Recognition of a RelE toxin by a helical minibinder

The surface covered by the binder on the addiction module toxin RelE, from Flavobacteriales, comprised one face of a helix, neighbouring strands and two loops. It was rich in acidic and amide side chains, with lysines in one loop and a tyrosine in the other. The binder, 79 residues long, met it with two helices.

Target sequence: MKTLRVSTKNPQQLWEDIIDKIQANNIRTWEYDGKKDAIAHTGRQYKNQFHFEYETDDYKGAILFILHSYGTDFAESKAIHFLEEMLTSHFGDRIELIN

Starting binder: SEQEEEEEAVIARYRARRAELKARRARLIARAEAAGVSERDLERFAYDLRRAISREINENAEEGGRELEEIRERARRRQ

Predicted starting complex, target first:
């Protein structure tokens, strides 16, 4: 099981802010699945290939993104990188990547 | 130590409550789907539910944080 652990002061708020930016069309390369409470990539090559669920570690100031991949090995190999890229681009001042 | 055990109990309770809240969210979404709620109404419900559950998660975290600080304060007074 592949995961990305990210250091941030308020992990639950970061999740909410990610979803809010997606729904406001400020992040267009990701989409929100309200049934799964998960995010997935919208790119043609990566649609329906994977999604990320989350867990928080509030007392250690971290959010854990959990990869669920069911597409090609190539898409799986890119998933964490794309997530890191989005987080850095939109939330770089609020996070530290740990991994 | 006694302090470490108390803190671990608080953290375990916090984690259990958070898991319960997320499971509640999943059950409510499943019930709405089974009831035949339209895709639009399900999306709106999921949005509102996410925010409500997040508020409860944050309140639970704040309570746990205060309990942890009380434990640490008591330990400092014993030294």
């Amino acid at each position: 099981m592949k995961t990305l652990r990210v250091s941030t002061k308020n992990p639950q708020q970061l999740w909410e802010d990610i979803i809010d930016k997606i729904q406001a069309n400020n992040i267009r390369t990701w989409e929100y699945d309200g049934k799964k409470d998960a995010i997935a990539h919208t790119g043609r090559q990566y649609k329906n290939q994977f999604h990320f669920e989350y867990e928080t570690d509030d007392y250690k100031g971290a959010i854990l993104f959990i990869l669920h991949s069911y597409g090609t090995d190539f898409a799986e190999s890119k998933a964490i990188h794309f997530l890191e890229e989005m987080l850095t681009s939109h939330f770089g001042d609020r996070i530290e990547l740990i991994n | 130590s006694e302090q470490e055990e108390e803190e671990e109990a608080v953290i375990a309770r916090y984690r259990a409550r958070r898991a319960e809240l997320k499971a509640r969210r999943a059950r409510l979404i499943a019930r709405a789907e089974a009831a035949g709620v339209s895709e639009r109404d399900l999306e709106r419900f999921a949005y509102d539910l996410r925010r409500a559950i997040s508020r409860e998660i944050n309140e639970n975290a704040e309570e746990g944080g205060r309990e942890l600080e009380e434990i640490r304060e008591r330990a400092r007074r014993r030294q």

All structures and outcomes here were computed, and none was measured in a laboratory. Each variant was made from and compared with the current lead, initially the starting binder, and only predicted improvements were carried forward.

1. The mutation p.Lys22Leu replaced a first-helix lysine that lay against target Tyr54, hydrogen-bonded to its backbone and formed a salt bridge with target Glu55. The result was a loss of predicted affinity. Leucine made no lasting contact, and binder Arg18 also lost its bridge to Glu55, suggesting that this strand called for a long, positive hydrogen-bond donor.

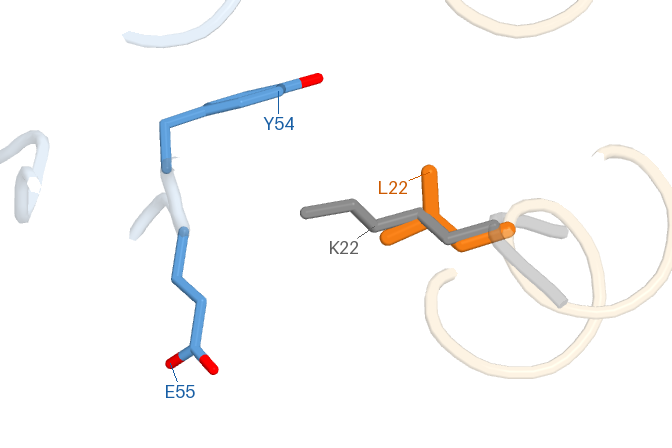
The p.Lys22Leu site with target Tyr54 and Glu55, showing the old side chain in gray, the new in orange and target residues in blue. Dashes in these pictures mark polar contacts in a single prediction; the text counts only contacts that most of the models share.

2. In the second helix, p.Gly64Ala added a methyl group where glycine had only grazed target Tyr59. Relative to the current lead, it seemed to disfavor complex formation in the model. Alanine rested against Tyr59, while binder Arg18 lost contact with target Thr56. These small changes did not clearly explain the loss.

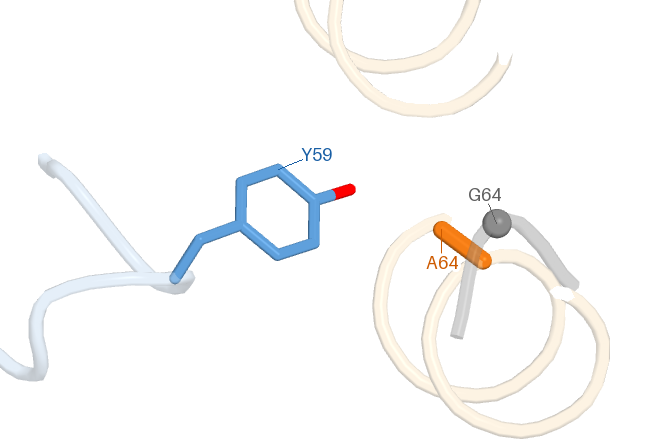
The p.Gly64Ala site beside target Tyr59.

3. Variant p.Glu33Arg reversed the charge of a first-helix glutamate that formed a salt bridge with target Lys35. It was predicted to be a poorer binder than the current lead. Arginine placed its positive charge near that of Lys35, making repulsion the likely cause.

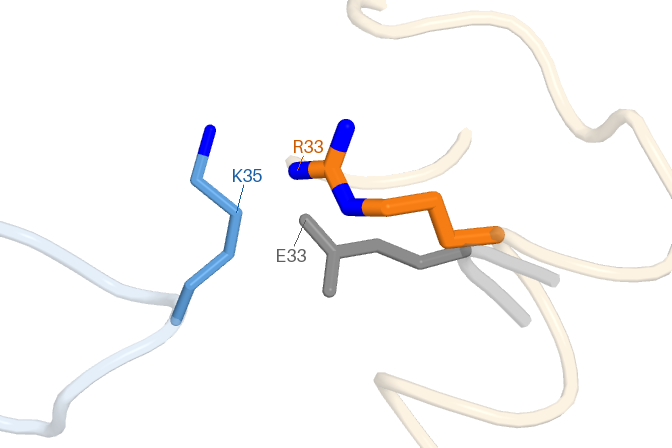
The p.Glu33Arg site beside target Lys35.

4. Variant p.Glu33Val/p.Ser54Phe replaced the same partner of target Lys35, along with a second-helix serine hydrogen-bonded to target Gln12 and Glu16. In the prediction it performed like the current lead. Valine made no stable contact, phenylalanine spread across target Gln12, Gln13 and Glu16, and binder Arg18 gained a hydrogen bond to Gln12. Either the lost polar bonds mattered little or the new contacts offset them.

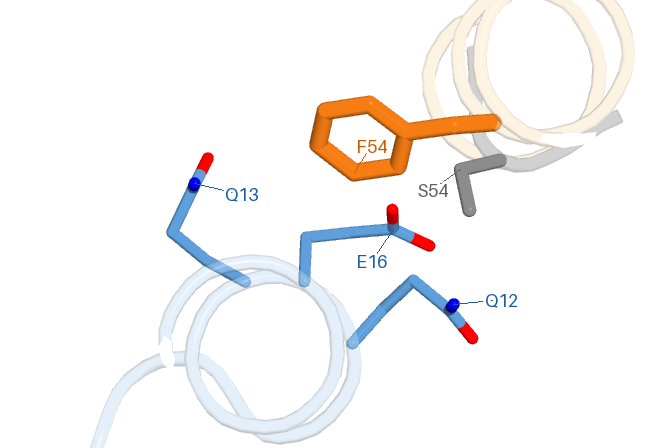
The p.Ser54Phe site with target Gln12, Gln13 and Glu16.

5. The mutation p.Asn58Arg lengthened a second-helix residue that rested on target Gln12. It brought a gain in predicted affinity, and the variant became the current lead. Arginine touched the same glutamine, so direct contacts did not account for the gain. Its charge plausibly complemented the acidic surroundings, including target Glu16.

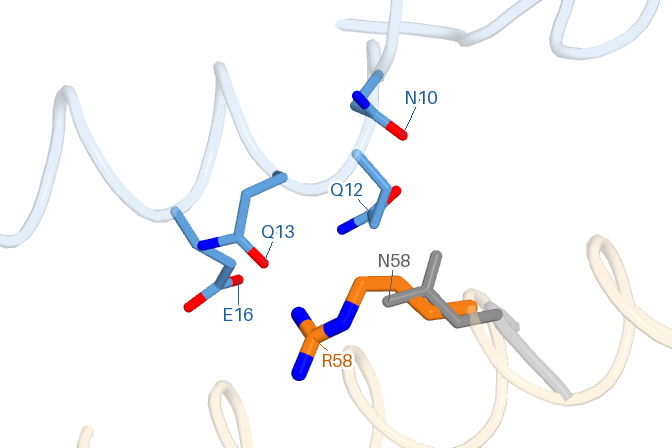
The p.Asn58Arg site with target Asn10, Gln12, Gln13 and Glu16.

6. Variant p.Glu33Trp put a large neutral ring system in place of the glutamate paired with target Lys35. Modelled complex formation seemed unaffected relative to the current lead. Tryptophan only brushed the lysine, and binder Tyr14 gained a hydrogen bond to target Thr56. The salt bridge therefore appeared dispensable.

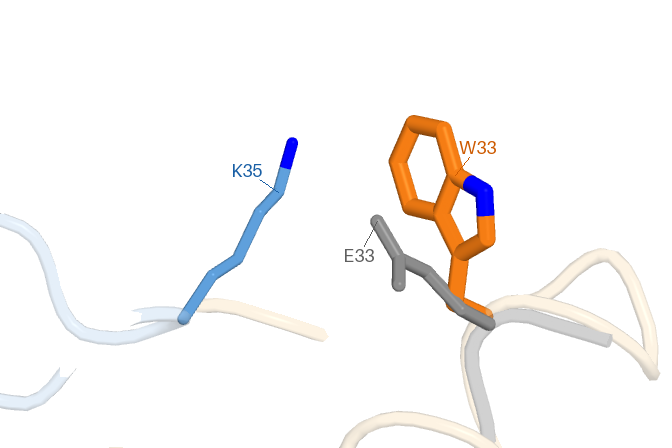
The p.Glu33Trp site beside target Lys35.

7. Variant p.Glu33Arg/p.Ser54Val removed both the carboxylate facing target Lys35 and the hydroxyl bonded to target Gln12 and Glu16. It was predicted to be a far poorer binder than the current lead. Arginine sat near the like-charged Lys35, valine touched Glu16 without hydrogen bonding, and binder Glu43 approached target Asp33, another pairing of like charges. Repulsion and lost hydrogen bonds probably combined to outweigh new polar contacts with the loop.

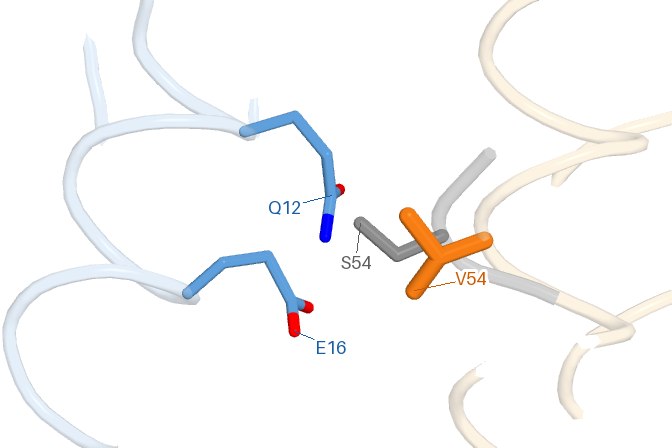
The p.Ser54Val site with target Gln12 and Glu16.

8. Variant p.Arg50Tyr/p.Ile57Leu altered the second helix. The arginine had lain against target Ile19 and Tyr32, bridged to Glu16 and Asp20, and hydrogen-bonded to Gln23, while the isoleucine touched target Gln12. As modelled, the variant performed on a par with the current lead. Both replacements preserved the packing, but the arginine's polar bonds and those of binder Ser54 disappeared. Those bonds seemed replaceable, perhaps by contacts gained elsewhere, such as that of binder Arg58 with target Glu16.

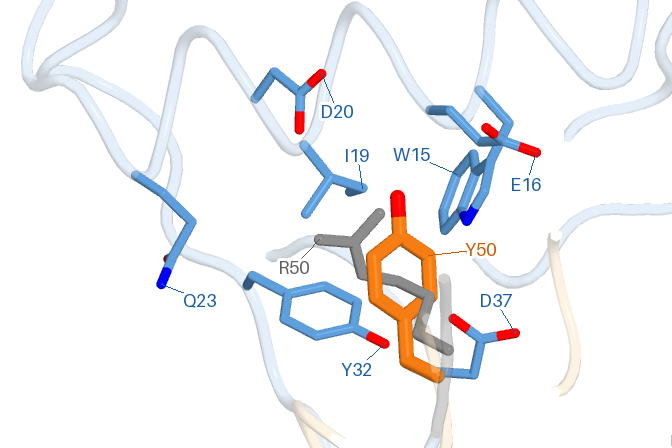
The p.Arg50Tyr site with target residues including Glu16, Ile19, Asp20, Gln23 and Tyr32.

9. The mutation p.Arg18Met neutralized a first-helix residue paired with target Glu55. Predicted affinity fell. Methionine merely skimmed target Thr56 and Asp58, and binder Lys22 lost its own bridge to Glu55. As in variant 1, changing one of these basic residues disturbed the other, suggesting that they worked together.

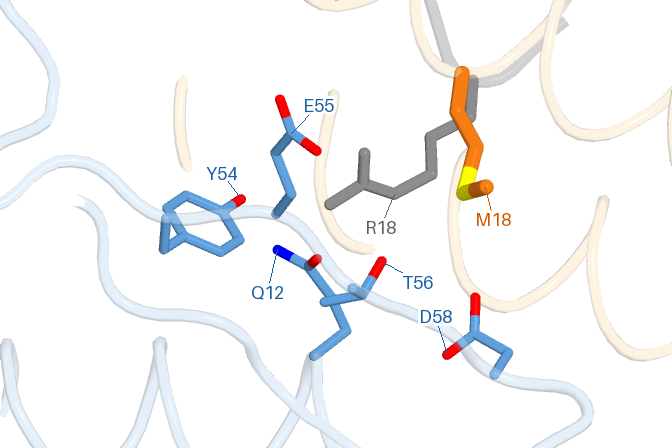
The p.Arg18Met site with target residues including Glu55, Thr56 and Asp58.

10. Variant p.Glu33Tyr/p.Leu68Gln changed the partner of target Lys35 and a second-helix leucine lying against target Tyr59. Relative to the current lead, it seemed to strongly disfavor modelled complex formation. Both new residues touched the same partners, but the salt bridge was gone, as was the hydrogen bond between the backbone of binder Ala61 and Tyr59. Because position 33 had tolerated tryptophan, suspicion fell on the polar glutamine, although it was not tested alone.

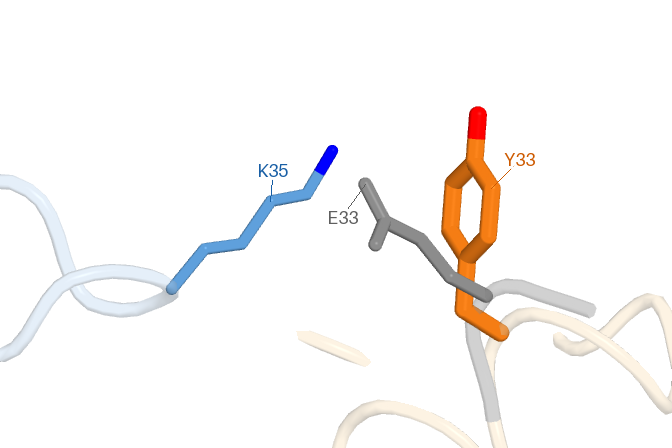
The p.Glu33Tyr site beside target Lys35.

11. The mutation p.Ile29Glu introduced an acid where a first-helix isoleucine leaned on target Lys35. It was predicted to leave a poorer binder than the current lead. Glutamate scarcely reached target Gly34 and Lys35 and formed no salt bridge. Nonpolar contact with the lysine's hydrocarbon stem was probably worth more here than an opposite charge.

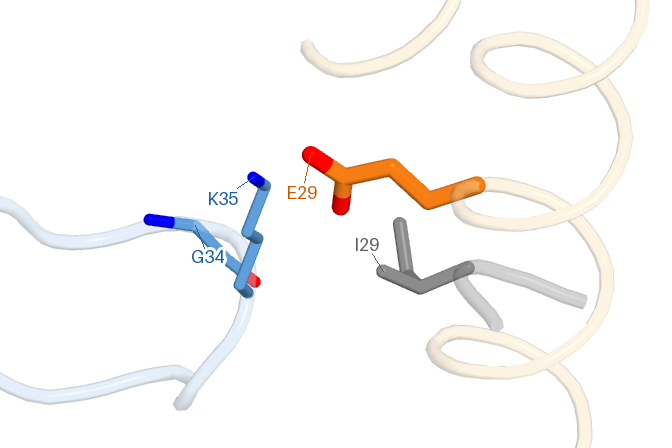
The p.Ile29Glu site with target Gly34 and Lys35.

12. Variant p.Ala52Ile/p.Arg58Ile replaced a second-helix alanine that had no persistent target contact and the arginine resting on target Gln12. In the prediction it underperformed the current lead by a wide margin. The binder could not be placed reliably, so no new contacts could be read. Losing the arginine was a plausible cause, though this pair could not separate the two mutations.

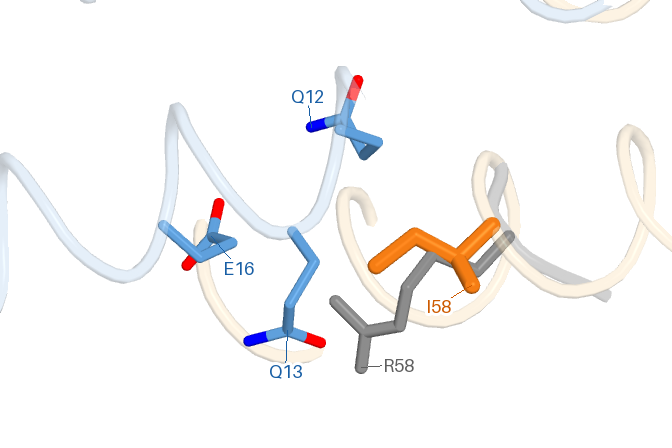
The p.Arg58Ile site with target Gln12, Gln13 and Glu16, the variant superimposed on the earlier design's pose.

13. The mutation p.Glu33Arg again replaced the glutamate bridged to target Lys35, now as the sole change to a lead carrying Arg58. The outcome was a loss of predicted affinity. Like charges met once more, and binder Arg50 lost its bonds to target Asp20 and Gln23. A new bridge from binder Glu39 to Lys35 apparently could not compensate.

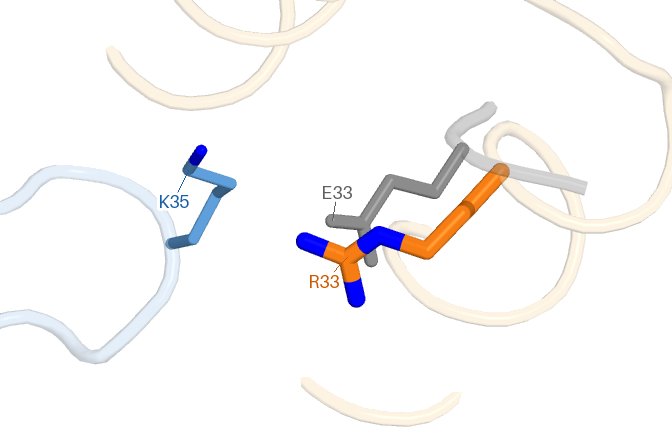
The p.Glu33Arg site with target Lys35.

14. Variant p.Arg58Ile changed only the arginine that touched target Gln12. Relative to the current lead, it seemed to disfavor complex formation severely in the model. Isoleucine found no stable partner, the binder shifted on the target, and the backbone of binder Ala61 lost its bond to target Tyr59. This mutation could thus explain much of the loss in variant 12. A branched, nonpolar side chain probably suited this polar patch poorly.

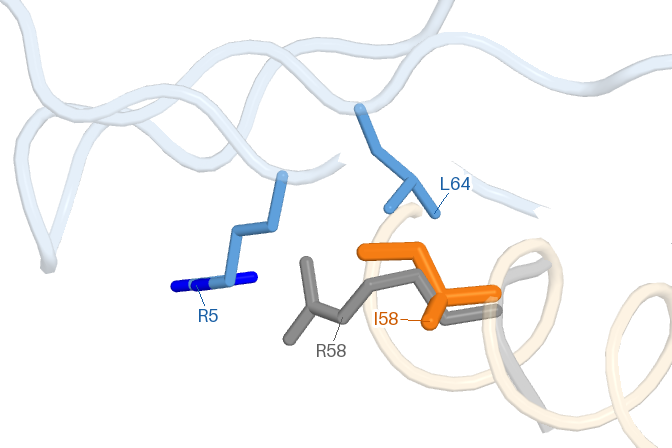
The p.Arg58Ile site with target Arg5 and Leu64, the old binder superimposed on the new pose.

15. Variant p.Arg25His/p.Asn60Tyr replaced a first-helix arginine that touched target Asp37 and bonded to the backbone of target Gly34, plus a second-helix asparagine at the fringe of target Tyr59. It was computed to perform like the current lead. Histidine kept the Asp37 contact without the backbone bond, and tyrosine remained peripheral. New bonds from binder Tyr14 and Glu39 to target Thr56 and Lys35, respectively, may have made up the difference.

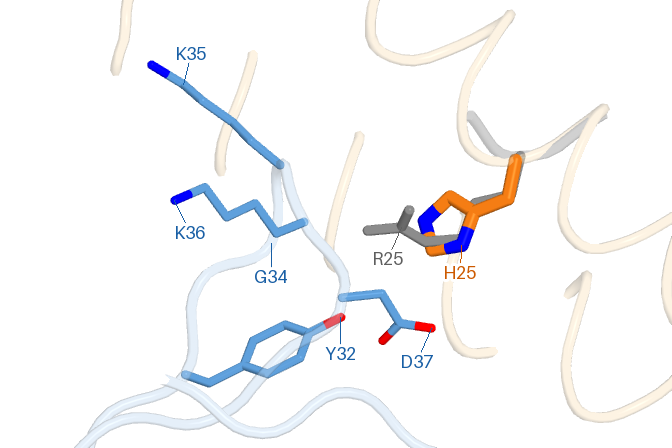
The p.Arg25His site with target residues including Gly34, Lys35 and Asp37.

16. The mutation p.Arg50Gln shortened and neutralized the residue that bridged to target Glu16 and Asp20 and contacted target Ile19, Gln23 and Tyr32. Predicted affinity rose, and the variant became the current lead. Glutamine stayed against Ile19 and Tyr32, while binder Tyr47 gained contact with Ile19 and a hydrogen bond to Asp20. The smaller residue may have let that tyrosine settle in. Exposed salt bridges often yield little net energy, which would also fit variant 8.

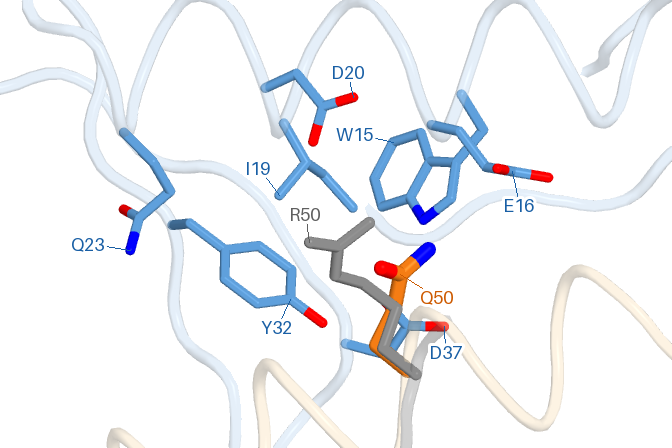
The p.Arg50Gln site with target residues including Glu16, Ile19, Asp20 and Tyr32.

17. Variant p.Tyr47Asn/p.Leu68Tyr replaced that second-helix tyrosine, which engaged target Ile19, Asp20 and Gln23, and the leucine against target Tyr59. It was predicted to bind less well than the current lead. Asparagine made only glancing contacts, and although the new tyrosine touched Tyr59, the backbone bond from binder Ala61 was lost. Either change could have been responsible.

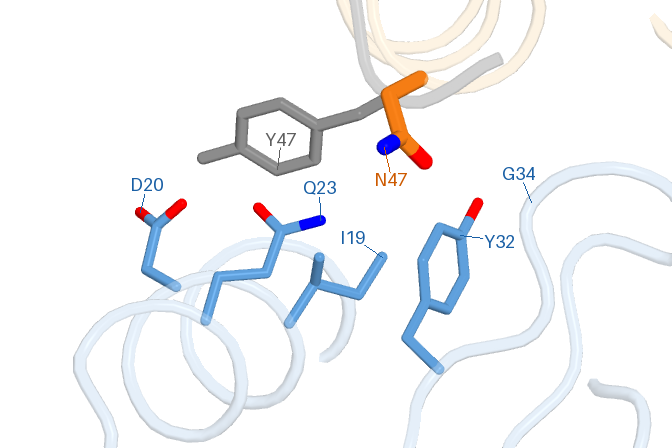
The p.Tyr47Asn site with target Ile19, Asp20, Gln23, Tyr32 and Gly34.

18. Variant p.Ile29Val/p.Glu43Gln trimmed the isoleucine on target Lys35 and neutralized a second-helix glutamate that lacked a regular partner. In the prediction it outperformed the current lead and was carried forward. Valine kept the lysine contact, and glutamine hydrogen-bonded to the backbone of target Gly34. Binder Arg25 gained a bond to the Lys35 backbone, and binder Arg58 one to target Gln13. Removing a negative charge near target Asp33 may have helped, but neither mutation was tested alone.

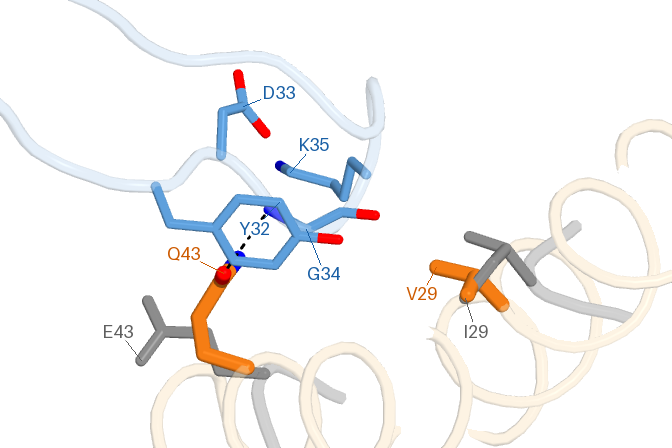
The p.Ile29Val/p.Glu43Gln sites with target Tyr32, Asp33, Gly34 and Lys35.

The best design overall carried p.Ile29Val/p.Glu43Gln/p.Arg50Gln/p.Asn58Arg. It was predicted to bind far better than the starting binder, through a confidently modelled interface.

Final binder: SEQEEEEEAVIARYRARRAELKARRARLVARAEAAGVSERDLQRFAYDLQRAISREIRENAEEGGRELEEIRERARRRQ

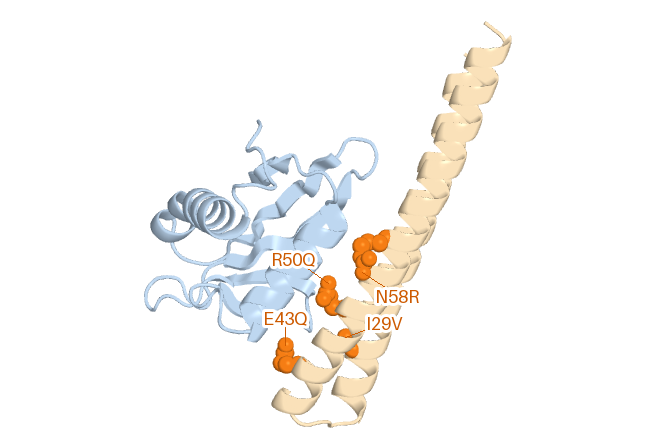
The whole final complex, with the target in pale blue, the binder in pale orange and side chains that differ from the start as orange spheres.

The predictions favored positive charge at particular places on the binder: Arg18 and Lys22 opposite target Glu55, and Arg58 on the target helix, where it finally engaged Gln12, Gln13 and Glu16. At position 50, however, they preferred neutral glutamine, with binder Tyr47 covering target Ile19 and bonding to Asp20. Binder Ser54 supplied hydrogen bonds nearby, though these were not always needed.

Around target Gly34 and Lys35, the favored combination was a branched nonpolar residue at binder position 29 and an amide at 43, while position 33 accepted glutamate or a neutral residue such as tryptophan. Target Tyr59 was held by binder Ile11, Tyr14, Leu68 and the backbone of Ala61, with glycine preferred to alanine at 64. The predictions argued against positive charge at 33, an acid at 29, nonpolar replacements at 18, 22 or 58, and changes that cost the backbone hydrogen bond to target Tyr59.